# Minibinder variants against a GpW/GP25 family protein

The target is the GpW/GP25 family protein from Laribacter hongkongensis.

Target sequence: MNAVTGRAVTDRDHVRQSVRDVLLTPVGSRIARRDYGSAVASMIDWPANARLRMQLMAAAHMALTRHEPRIRITAVSFSQDEQHGRWTCDLSVEYLTGPLAGTADTVRTAL

Starting binder: SPEIERAASKLMEELEALYAKLGNPEVKKLELRGAITYHEFEHGADQDEIRAKIAEIRRLMNEIAAQ

Every structure and change in binding described here is predicted rather than measured.

## Helix 2 and its neighbours on helix 1

The first mutant carries I36→L on binder helix 2, where the isoleucine rests against target H61. Following this substitution, predicted binding is enhanced, and the mutant becomes the working design. Leucine keeps H61 and also reaches target A58, so moving the branch away from the backbone probably improves the fit.

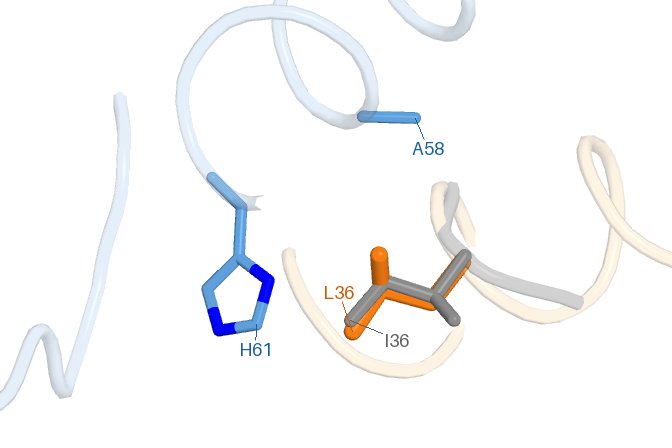
I36→L beside target A58 and H61, with the old side chain gray, the new one orange and target residues blue. Dashes in these pictures mark polar contacts in a single prediction; a bond that most other predictions lack is treated as absent in the text.

Next, M12→P on helix 1 comes with Y38→F. M12 lies against target M54 and M57, while Y38 contacts target R51 and M54 and hydrogen-bonds to R51. The pair is a large predicted loss for binding. P12 keeps only M54, F38 keeps only its packing against R51, and binder K28 loses a hydrogen bond to target S77. Proline within a helix is the natural suspect, though this mutant cannot separate the two.

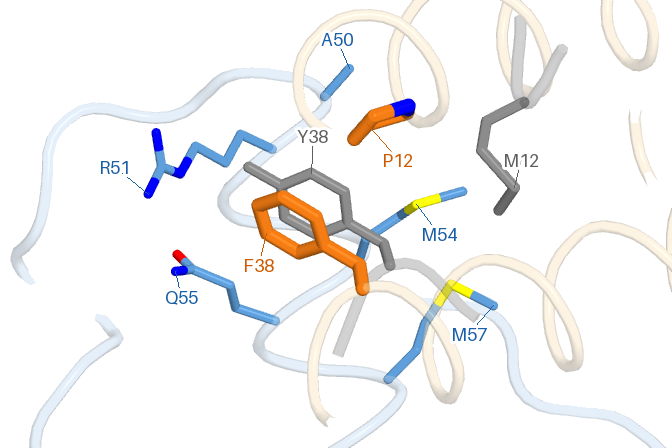
M12→P and Y38→F with target R51, M54 and M57.

E14→D and E31→M replace, respectively, a glutamate with no steady target contact and one that just grazes target M57. Modelling suggests that the binder gains affinity, and both are carried forward. Their own contacts hardly change, leaving the cause unclear. Elsewhere, binder E5 and E16 form salt bridges with target R51 and R53, which may outweigh M12 leaving target M57 and K28 losing its bond to target S77.

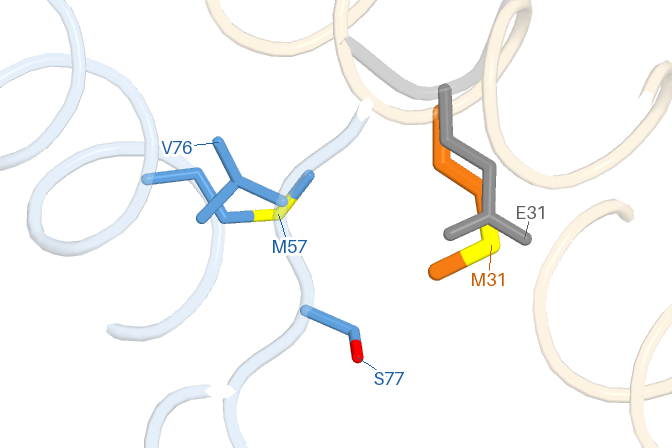
E31→M near target M57, V76 and S77.

E16→S removes the glutamate paired with target R53, and Y38→R replaces the ring against target R51 and M54. With both changes, predicted binding is sharply reduced. No reliable bound arrangement emerges, but plausibly the mutant gives up a salt bridge while bringing a positive charge close to R51.

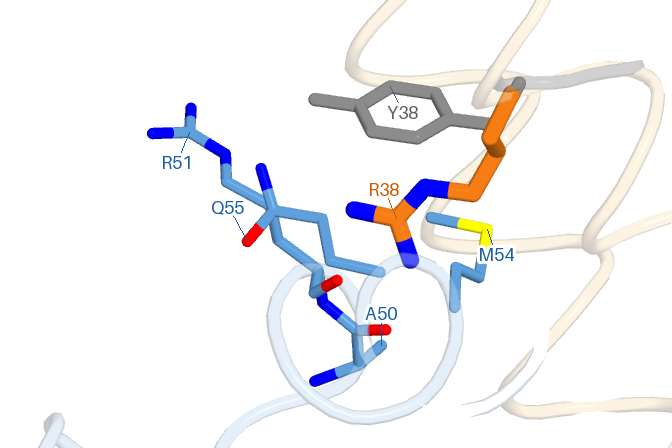
Y38→R laid onto the working design's pose, near target R51, M54 and Q55.

L36→R puts a charged side chain where leucine meets target A58 and H61. It is roughly binding-neutral in the prediction, and leucine stays. Arginine holds H61 but not A58, while binder M12 regains target M57. Its long aliphatic stem may partly stand in for leucine.

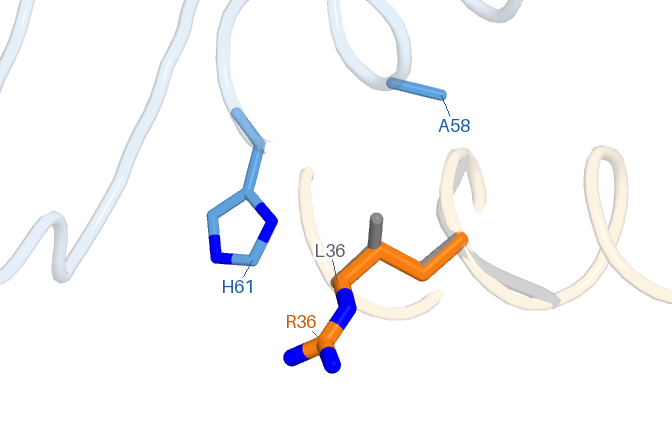
L36→R beside target A58 and H61.

## The nonpolar patch and the R53 edge

E13→G comes with L32→K. E13 touches target A50, and L32 nestles among target H61, A75 and V76. In the model, the binder loses much of its affinity, and its placement becomes uncertain. Burying a lysine charge in this largely nonpolar patch is probably costly, and glycine may also loosen helix 1.

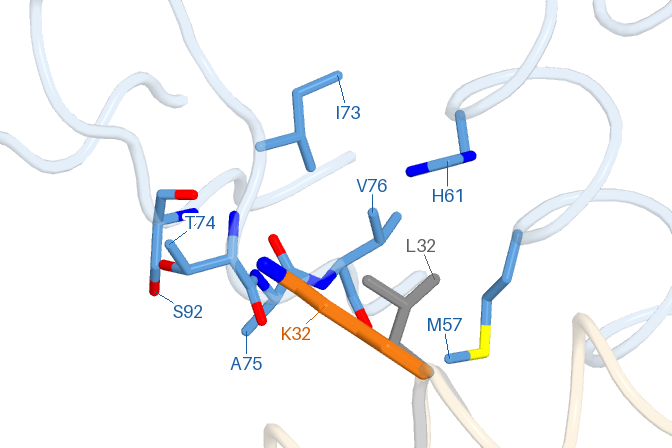
L32→K laid onto the working design's pose, among target H61, A75 and V76.

E13→D and E16→H alter the glutamates facing target A50 and R53. After these substitutions, computed binding is reduced. D13 only brushes A50 and R53, and H16 lies against R53 without a salt bridge. Binder E42 also stops packing against target Q55. The missing charge pair is a likely cost, which added contacts from binder M12 and K28 apparently fail to repay.

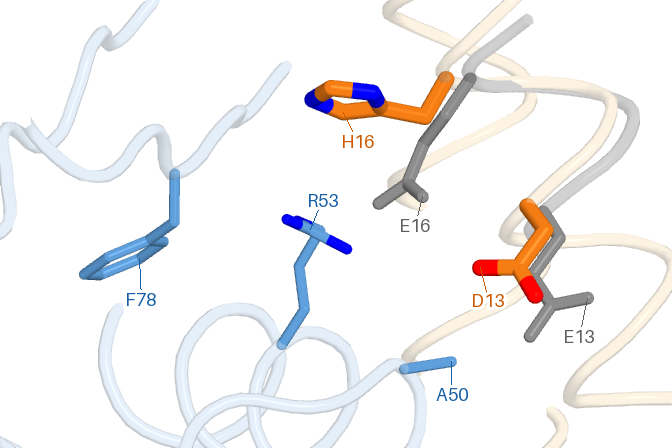
E13→D and E16→H with target A50, R53 and F78.

L32→M changes only the leucine against target H61, A75 and V76. It is a predicted loss for binding. Methionine keeps H61 and V76 but trades A75 for target M57, suggesting that this site favors leucine's compact, branched shape as well as its hydrophobicity.

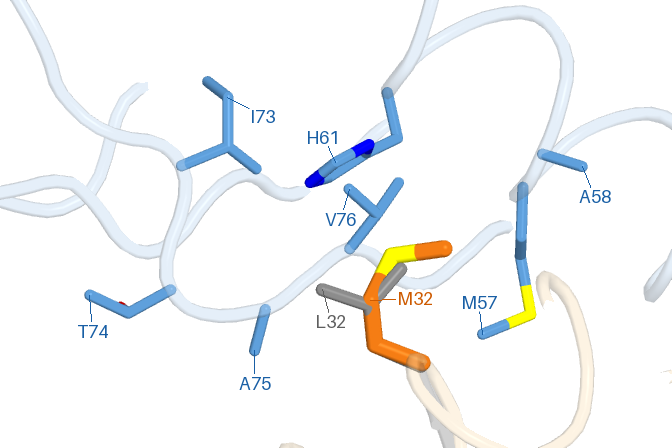
L32→M among target M57, H61, A75 and V76.

A35→I enlarges a helix 2 residue that sits against target M54 and M57. Modelling indicates a large loss of affinity, with no dependable pose. The likeliest explanation is crowding: the helix seems to approach these methionines too closely to accommodate a bulky, β-branched side chain.

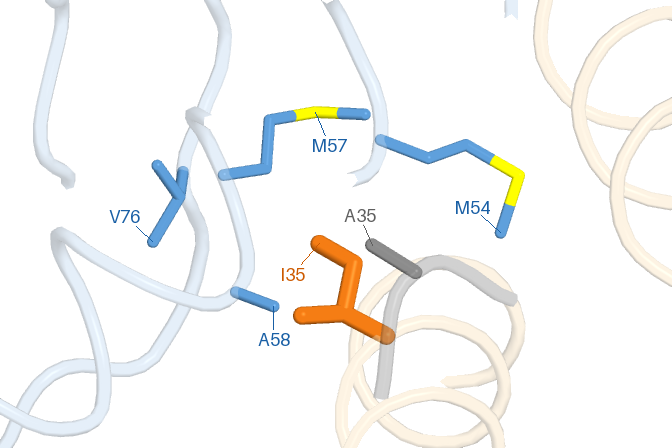
A35→I with target M54, M57, A58 and V76.

E16→D shortens the partner of target R53, while L32→F places a ring at target H61, A75 and V76. Following the pair, predicted binding is greatly reduced. D16 keeps the salt bridge but loses its packing against R53. F32 retains leucine's contacts and adds target T74, while binder K28 leaves A75. The ring may be too large despite its wider reach, though the shorter acid could share the blame.

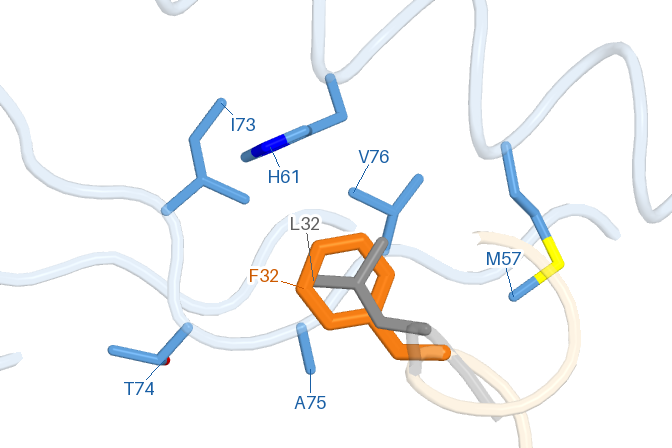
L32→F among target H61, T74, A75 and V76.

## Along the target helix from A50 to M62

L22→T changes a helix 1 residue with no lasting target contact, and Y38→F removes the hydroxyl from the tyrosine hydrogen-bonded to target R51. Together they are a predicted gain for binding, and both enter the working design. F38 still lies against target R51 and M54, so the hydrogen bond appears dispensable. Binder M12 regains target M57, and K28 reaches target V76 and hydrogen-bonds to the backbone of target D90. Neither substitution can take sole credit, but the result points to proline as the problem in the earlier F38 mutant.

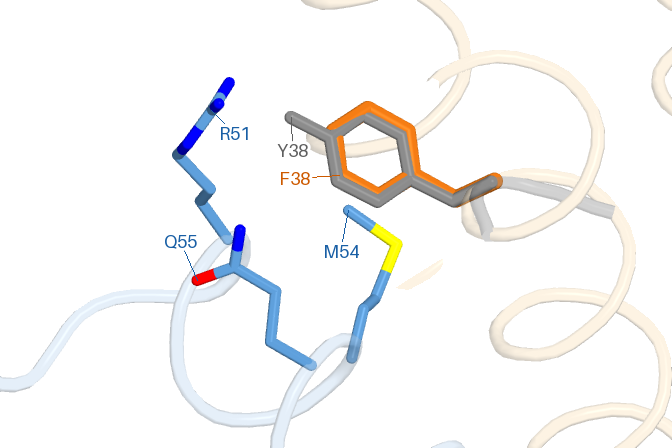
Y38→F beside target R51, M54 and Q55.

E16→Q neutralizes the partner of target R53, and L36→E puts an acid where leucine touches target A58 and H61. The modelled binder loses a great deal of affinity and cannot be placed with confidence. Glutamine cannot form the salt bridge, and a carboxylate beside A58 probably sheds water with little in return.

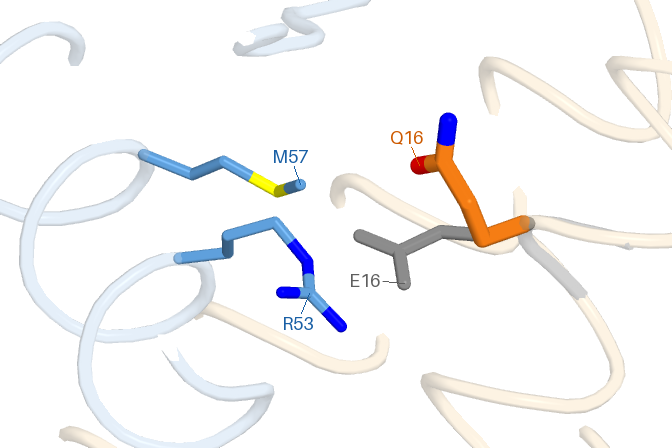
E16→Q laid onto the working design's pose, near target R53 and M57.

E13→F swaps the glutamate on target A50 for an aromatic ring. With this change, binding is predicted to be reduced. Phenylalanine finds no stable contact, and nearby binder E16 loses both its packing and its salt bridge with target R53. Part of the cost may therefore be indirect.

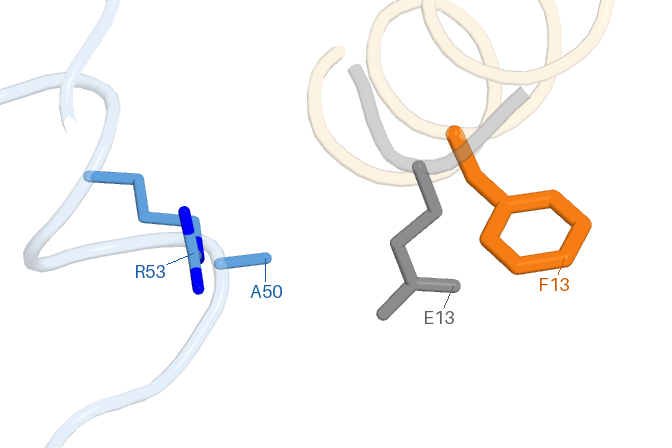
E13→F near target A50 and R53.

F38→H makes the ring against target R51 and M54 smaller and more polar. The substitution is computed to be about binding-neutral, so phenylalanine remains. Histidine keeps M54 but not R51, and binder M31 slips off target S77. A flat ring against M54 may be most of what this position needs.

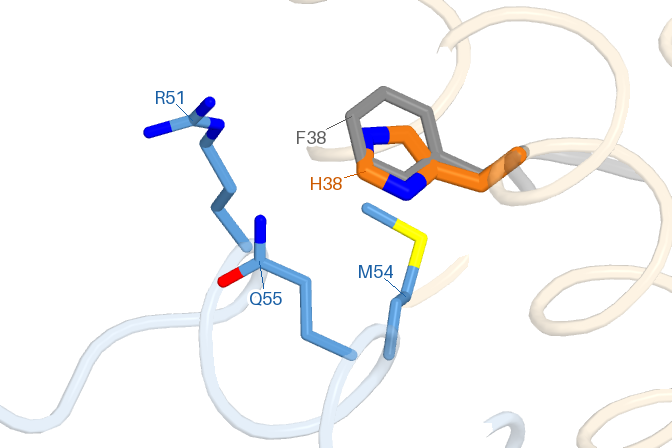
F38→H beside target R51, M54 and Q55.

A8→M and F38→Q both change residues touching target M54, with F38 also on target R51. Modelling suggests that affinity falls steeply. M8 makes no steady contact and Q38 keeps only M54, while binder M12, E13 and E16 lose their packing against target M57, A50 and R53, respectively. The larger residue at 8 may displace helix 1, although losing the ring could matter too.

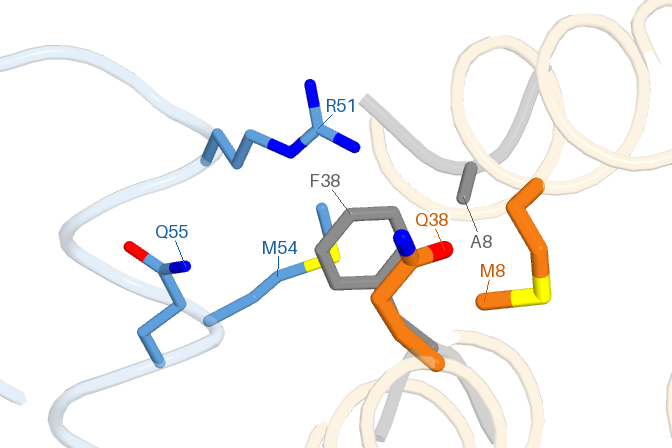
A8→M and F38→Q with target R51, M54 and Q55.

L36→M replaces the leucine on target A58 and H61, and F38→R the ring on target R51 and M54. Following these substitutions, predicted binding is much reduced. M36 keeps leucine's contacts and adds target M62. R38 touches M54 but brings its charge close to R51, and binder A8, M12 and E13 all lose contacts. Repulsion is a reasonable inference for both R38 mutants, though neither isolates it.

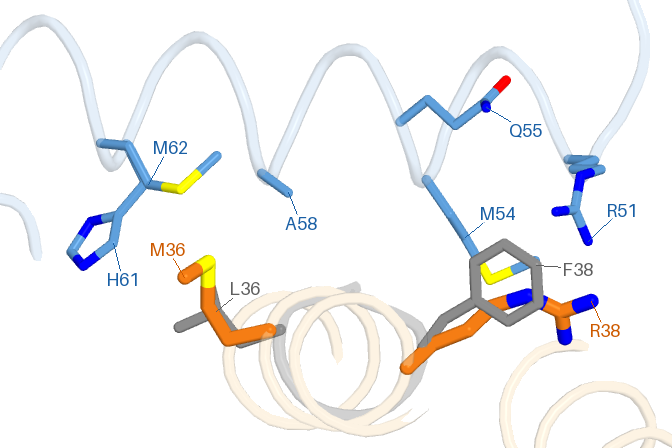
L36→M and F38→R with target R51, M54, A58, H61 and M62.

## The interface as a whole

The best design carries E14→D, L22→T, E31→M, I36→L and Y38→F. It is predicted to bind far better than the starting binder, with a confidently modelled interface.

Final binder: SPEIERAASKLMEDLEALYAKTGNPEVKKLMLRGALTFHEFEHGADQDEIRAKIAEIRRLMNEIAAQ

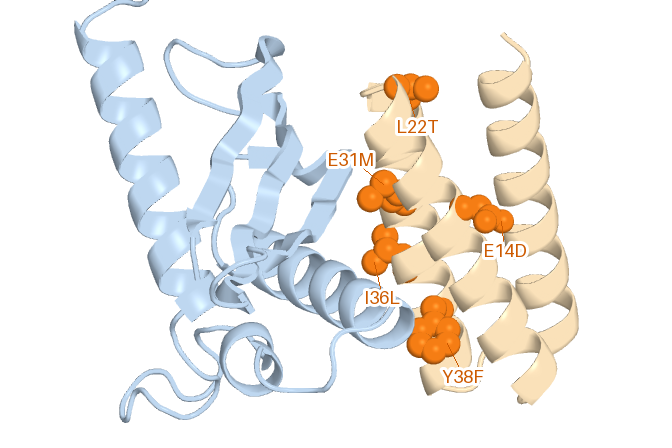
The final complex, with the target pale blue, the binder pale orange and side chains that differ from the start as orange spheres.

The predictions favor a closely fitted nonpolar face on binder helix 2: leucine at 32 against target H61, A75 and V76, and a small alanine at 35 against target M54 and M57. At 36, leucine does better than isoleucine, and arginine is tolerated. Position 38 suits a ring against target M54, with phenylalanine and histidine about equal. Binder A8, M12 and H39 complete the cover over the target's methionines.

Around this core, the models favor glutamates at 13 and 16, facing target A50 and R53. Binder E5 and E42 pair with target R51, and binder K28 with target D90, although these positions are never varied.

The predictions argue most directly against bulk at 35, methionine at 32 and phenylalanine at 13. With less certainty, because the substitutions come in pairs, they also disfavor proline or glycine in helix 1, a larger residue at 8, replacing E16, lysine or phenylalanine at 32, an acid at 36, and arginine or glutamine at 38.